The binding site on Gp37 from Enterobacterales poses a mixed chemical problem: a binder has to cover nonpolar side chains spread across several strands while accommodating the charged and polar groups among them and in the adjoining loops. The starting design is a 63-residue minibinder that meets this surface with two helices. Nothing here is measured in a lab, as both the structures and the effect of each substitution come from computation.

Target sequence: MNTLNILNDTVNRLQRALPRLACELFPDDPDSYRLNHDIGALLVSYSNTDFGVSQAVDYVMQEQPVRVVVTLVFRSLNSSRGAISALDEVRRVLAGFRPRGCHAPYVLVSEKCLGFASGVWQFALVVQARSMFVQDEPEAPAGIPASLYQEEVS

Starting binder: SEEDEMFNELLSMGARGWKEAIDLFVEADDSDGDDAEKLEKEAKEILKKVNKEMDEFAEKQKN

In silico complex, binder last:
Amino acid sequence: MNTLNILNDTVNRLQRALPRLACELFPDDPDSYRLNHDIGALLVSYSNTDFGVSQAVDYVMQEQPVRVVVTLVFRSLNSSRGAISALDEVRRVLAGFRPRGCHAPYVLVSEKCLGFASGVWQFALVVQARSMFVQDEPEAPAGIPASLYQEEVS
Amino acid sequence: SEEDEMFNELLSMGARGWKEAIDLFVEADDSDGDDAEKLEKEAKEILKKVNKEMDEFAEKQKN
Repeated sequence: MNTLNILNDTVNRLQRALPRLACELFPDDPDSYRLNHDIGALLVSYSNTDFGVSQAVDYVMQEQPVRVVVTLVFRSLNSSRGAISALDEVRRVLAGFRPRGCHAPYVLVSEKCLGFASGVWQFALVVQARSMFVQDEPEAPAGIPASLYQEEVS
Repeated sequence: SEEDEMFNELLSMGARGWKEAIDLFVEADDSDGDDAEKLEKEAKEILKKVNKEMDEFAEKQKN
């Protein structure tokens, strides 16, 4: 299970569904971020995971509810090209979408206006998709090669 | 355009602080009472500082 794959799947989903908006991962260097786009941006980032208790006594297997934030940065609020319209669209695009490696789809967690400064409206939408964290196997007991496991077919 | 360039400068100024504040709000949602209140206050102070810096930058560009 790879958190970066979840983020990339989320970016790809938003890009395909909302091609009129810029959508990308939150920049590694925020201080040099530039948007070559005249409507607005959706910035996708990992926030946190509140791991569940292990489901086994002598083996680590636990729920991994991955929280992801979509930051919306827009030049207008109420127009058809504004932040409110974009929030509506992002909710619809992400709710029910299941990133690869997750056993449950995104649910909506919370949404906040972060503010307005100098013509820039800022919002955050928090979503959560559930995956399972499973420890790496201890060194295999003699005689049981990992190659005997089958891949699941969907 | 000059409006696009101003918008990009404002994004560059704000992005780090937005992420910091967002993460604090998310942590506050998982916290109780006084701890949640402290985290929300910290997040709001970060946003206030960021928004002030953006407004000061934009005001300087008018002159």

Each mutant is made from, and compared with, the best design so far, called the incumbent. Residues belong to the binder unless marked as the target's.

## Mutant 1: F7V

F7V is predicted to be severely damaging. In the starting design, F7 of helix 1 rests against target L35, F74, R75 and V120. With valine, the binder cannot be placed reliably, which suggests that the large ring serves as an anchor.

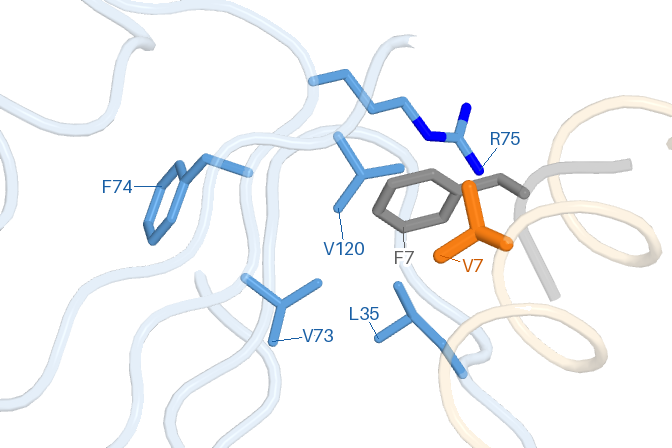
F7V, with the old side chain in gray, the new one in orange, and target L35, F74, R75 and V120 in blue. Dashes in these pictures mark polar contacts in a single prediction; the description keeps to bonds found in a majority of the models.

## Mutant 2: A15L

A15L ranks far higher and becomes the incumbent. Alanine, midway along helix 1, touches target F26 and P30, whereas leucine also reaches target P27, Y33 and L43. It probably fills a nonpolar hollow that a methyl group leaves open, outweighing contacts lost by L11, S12 and W18.

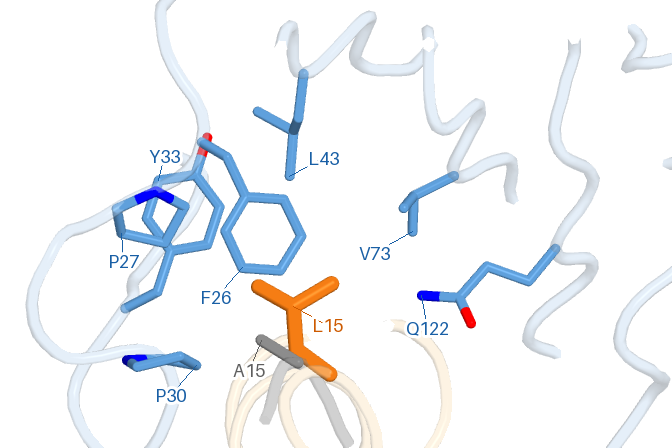
A15L among target F26, P27, P30, Y33 and L43.

## Mutant 3: S12T and R16F

Predicted affinity is lower with S12T and R16F. Threonine keeps serine's contact with target D31. Phenylalanine still lies against target P30 but cannot form arginine's salt bridges to target D29 and D31, the likelier source of the loss.

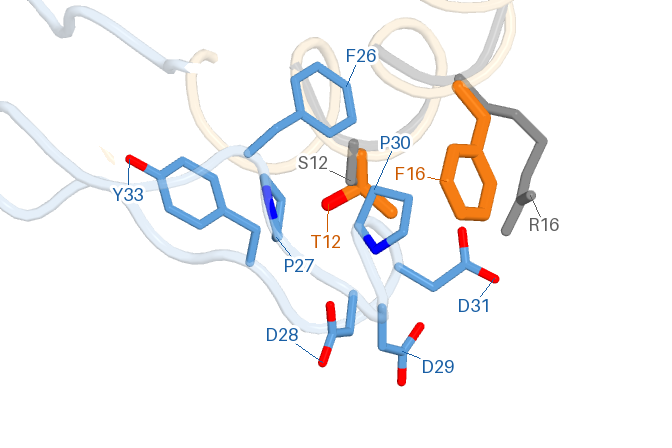
S12T and R16F beside target D29, P30 and D31.

## Mutant 4: D4E, E5D and L15Q

Together, D4E, E5D and L15Q come out far behind in the prediction. Position 4 loses its salt bridge to target R75, while position 5 keeps its bridge to target R34. Glutamine gives up leucine's contacts with target P27, Y33 and L43, and its polar amide is probably ill suited to that hollow.

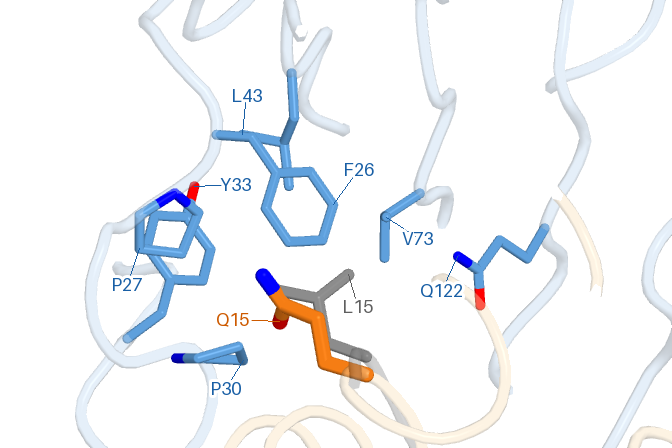
L15Q with target F26, P27, P30, Y33 and L43.

## Mutant 5: W18L

W18L is computed to be favorable and is carried forward. Both side chains contact target L114 and Q122, so the local contacts do not explain the gain. Elsewhere, F7 gains target F74, L11 regains target L35, and N51 hydrogen-bonds to target Q122. The smaller residue may let the binder settle more closely.

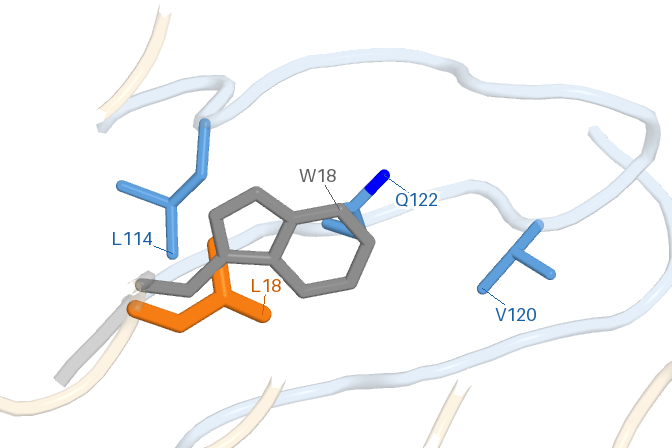
W18L near target L114, V120 and Q122.

## Mutant 6: N8S and N51H

The pair N8S and N51H ranks higher, and both join the incumbent. Serine preserves the hydrogen bond to the backbone of target L35 and trades packing against target R34 for a hydrogen bond. On helix 2, histidine keeps target A117 and Q122, adds target G115 and loses a bond to the backbone of target L114. Either substitution could be responsible.

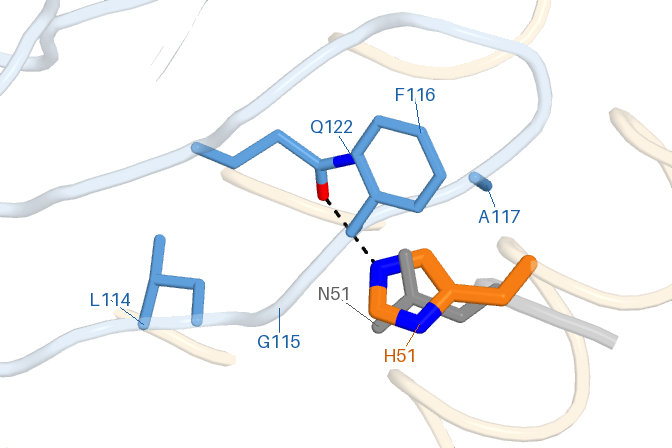
N51H alongside target L114, G115, A117 and Q122.

## Mutant 7: L15F and L18I

L15F with L18I is computed to be unfavorable. Phenylalanine retains leucine's partners and adds target V73, and isoleucine still meets target Q122. Apart from a lost bond between S8 and target R34, the contacts offer little explanation. The ring may be too bulky, or the β-branched isoleucine may fit less well.

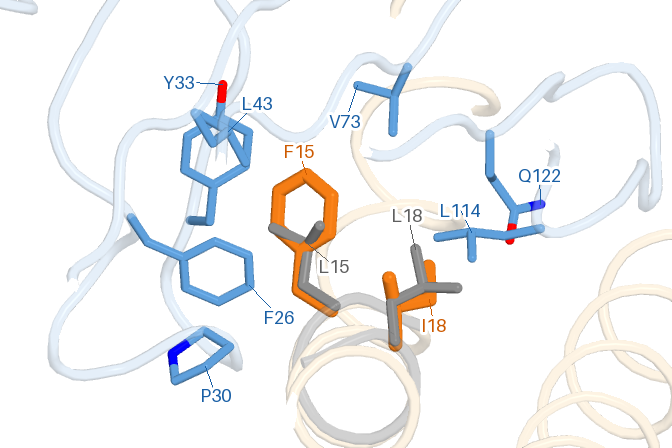
L15F and L18I with target F26, Y33, L43, V73 and Q122.

## Mutant 8: E3W

E3W ranks lower. Near the start of helix 1, a backbone hydrogen bond between E3 and target R75 gives way to tryptophan leaning on that arginine. A large ring apparently earns little at this charged edge.

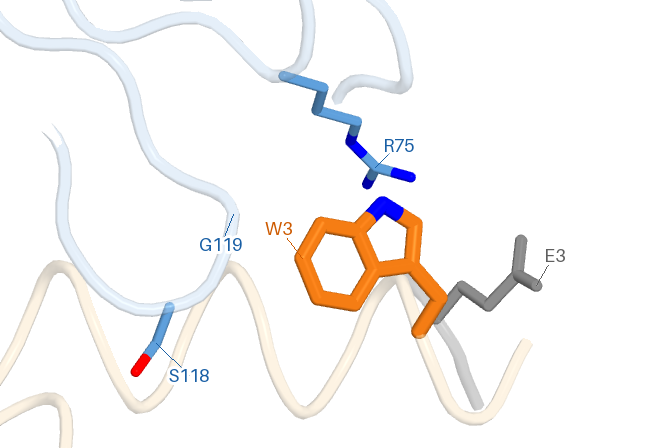
E3W near target R75, S118 and G119.

## Mutant 9: F7P and L10E

Combining F7P and L10E is predicted to be damaging. Proline holds none of the ring's contacts and may distort helix 1, while glutamate stays by target S118 but leaves the nonpolar target V120. The salt bridges made by D4 and E5 also disappear.

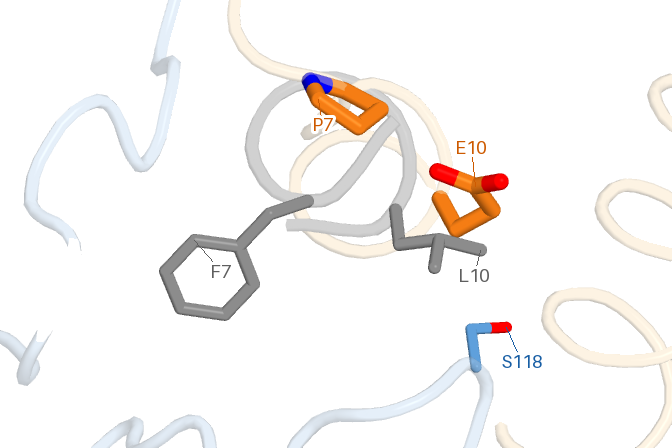
F7P and L10E near target S118, with the old binder overlaid on the new pose.

## Mutant 10: E9W

With E9W, predicted affinity is lower. Glutamate only grazes target R34, whereas tryptophan lies against it. That arginine gains a hydrogen bond with S12 but loses its links to E5 and S8, so the ring may disturb a useful polar network.

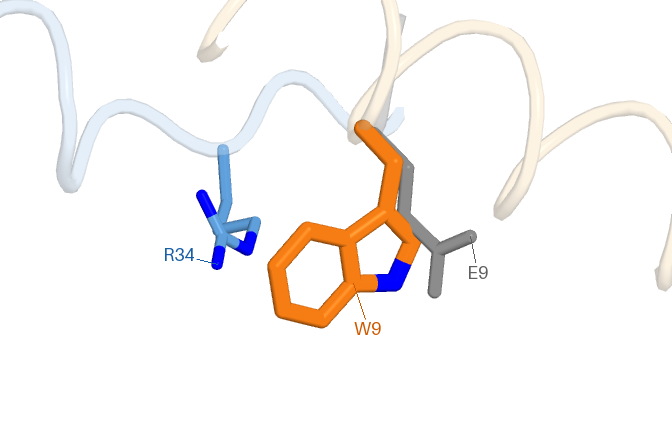
E9W beside target R34.

## Mutant 11: H51D and M54T

The mutant carrying H51D and M54T ranks far lower. Aspartate keeps target A117 but loses target G115 and Q122. Threonine hydrogen-bonds to target S118 in place of methionine's packing against target A117 and V120. Shortening both side chains probably loosens the hold of helix 2.

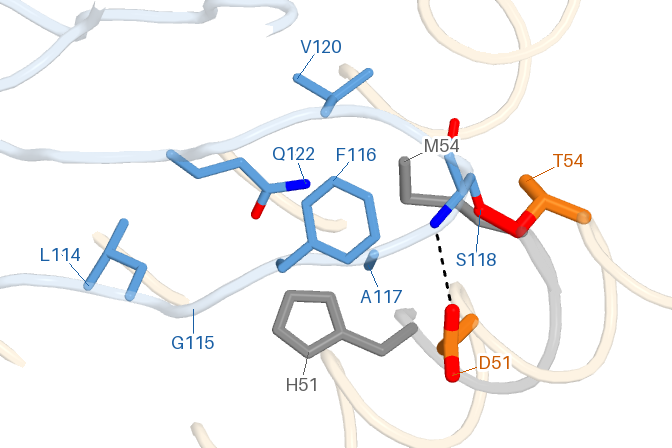
H51D and M54T facing target G115, A117, S118, V120 and Q122.

## Mutant 12: D4E, L10S and F25W

D4E, L10S and F25W together are computed to be strongly unfavorable. The salt bridge to target R75 is lost, and serine bonds to target S118 without covering target V120. Tryptophan keeps phenylalanine's partners, target K112 and L114. Lost nonpolar contact at position 10 is a plausible cause, though it is not isolated.

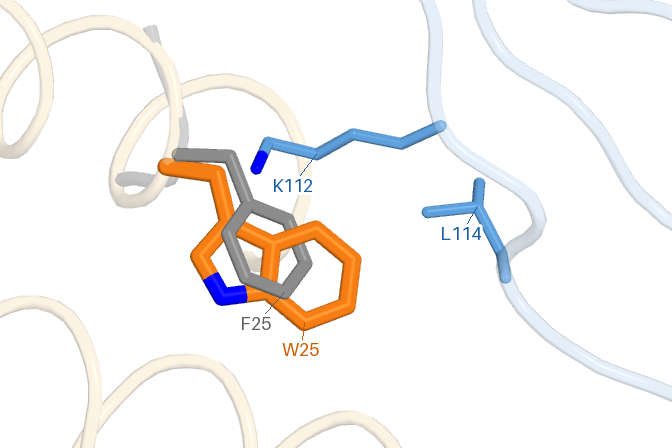
F25W next to target K112 and L114.

## Mutant 13: D4E

Alone, D4E is predicted to be tolerated, ranking about level with the incumbent, which keeps D4. Glutamate leaves target R75 for target H37 and D38, despite the latter's like charge. The salt bridge thus seems dispensable, which points to the other substitutions in mutants 4 and 12.

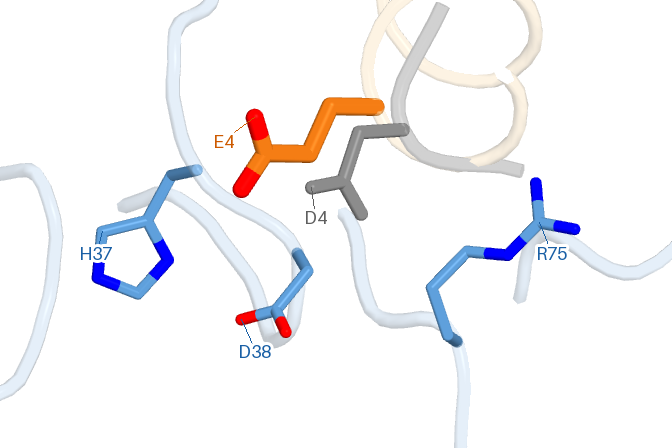
D4E with target H37, D38 and R75.

## Mutant 14: L15V

L15V comes out far behind in the prediction. Valine still touches target F26, P27 and Y33 but falls short of target L43, and S8 and R16 lose polar contacts. Nonpolar character alone seems insufficient here without leucine's reach and shape.

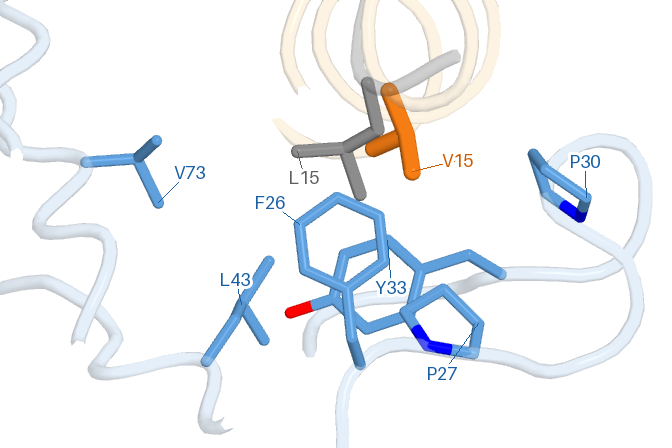
L15V among target F26, P27, Y33 and L43.

## Mutant 15: F7E and D55F

Predicted affinity is much lower with F7E and D55F. Neither new side chain makes a lasting contact with the target. Glutamate forfeits the ring's nonpolar patch, and phenylalanine cannot replace the hydrogen bonds from D55 on helix 2 to target S118. Both losses may contribute.

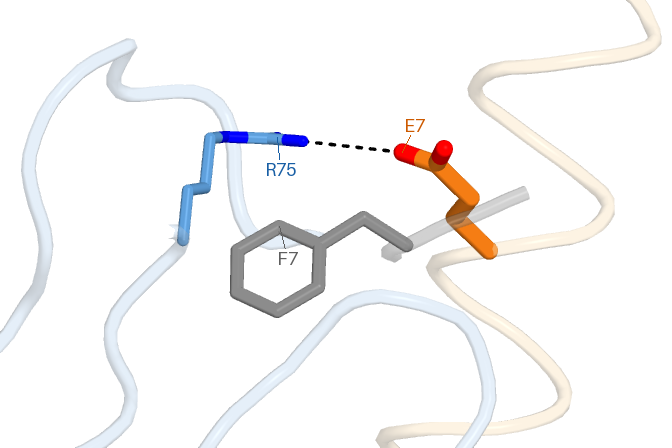
F7E near target R75, with the old binder superimposed on the new pose.

## Mutant 16: E3Q

E3Q leaves predicted affinity essentially unchanged and is not adopted. The backbone hydrogen bond with target R75 persists, suggesting that the charge at position 3 matters little.

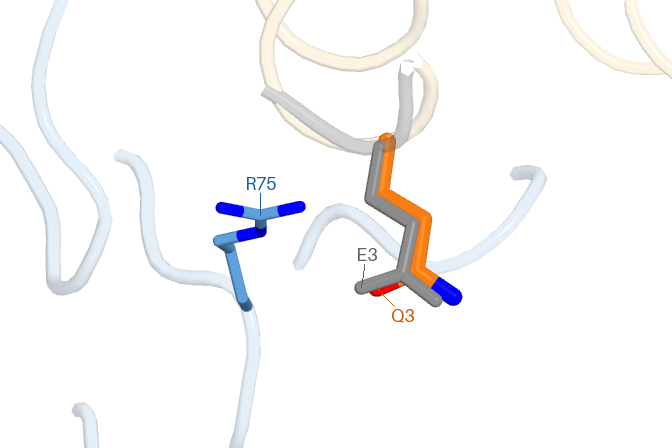
E3Q beside target R75.

## Mutant 17: M6L, L11V and F25L

The combination of M6L, L11V and F25L is predicted to be advantageous and becomes the incumbent. Position 6 has no consistent target contact before or after. V11 keeps target Y33, L35 and V73 and adds target V120, while L25 keeps target K112 but loses target L114. E5 loses its salt bridge, and S12 gains hydrogen bonds to the backbone of target P30, D31 and Y33. Helix 1 may sit closer to that loop, but no single substitution can be credited.

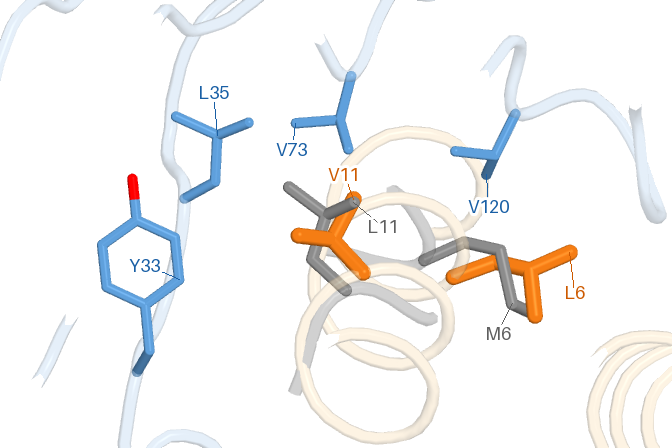
L11V and M6L with target Y33, L35, V73 and V120.

## The resulting design

Mutant 17 is the best design overall and ranks far higher than the start in the prediction. It carries M6L, N8S, L11V, A15L, W18L, F25L and N51H.

Final binder: SEEDELFSELVSMGLRGLKEAIDLLVEADDSDGDDAEKLEKEAKEILKKVHKEMDEFAEKQKN

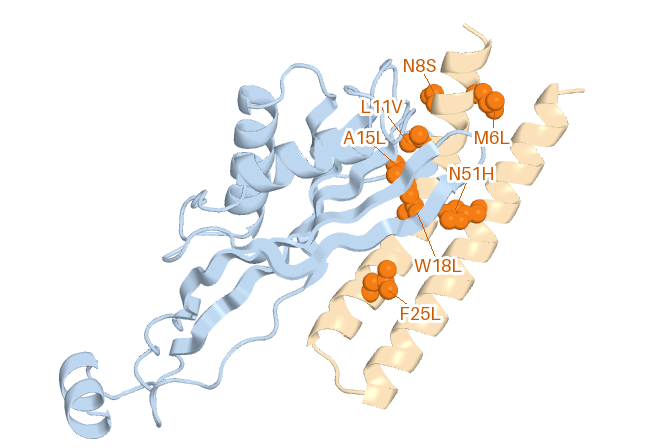
The final complex, with the target in pale blue, the binder in pale orange and side chains that differ from the start as orange spheres.

## What Gp37 wants from a binder

The predictions favor a nonpolar face on helix 1 with side chains sized to each spot. The clearest preferences are phenylalanine at 7, against target L35, F74 and V120, leucine at 15, reaching target Y33 and L43, and leucine over tryptophan at 18. L10, V11 and, on helix 2, H51 and M54 extend this surface, although their evidence comes from combined substitutions. I22, V26 and L47 also cover the target's strands but are untested.

Around this core, the favored designs match polar groups: R16 faces target D29 and D31, serines at 8 and 12 bond to the loop backbone, and D55 bonds to target S118. The charge at 3 and the salt bridge at 4 appear optional.

The predictions argue against valine at 7 or 15 and tryptophan at 3 or 9. With less certainty, they also disfavor proline at 7, polar residues at 7, 10 or 15, removing the positive charge at 16, and shortening 51 and 54 together.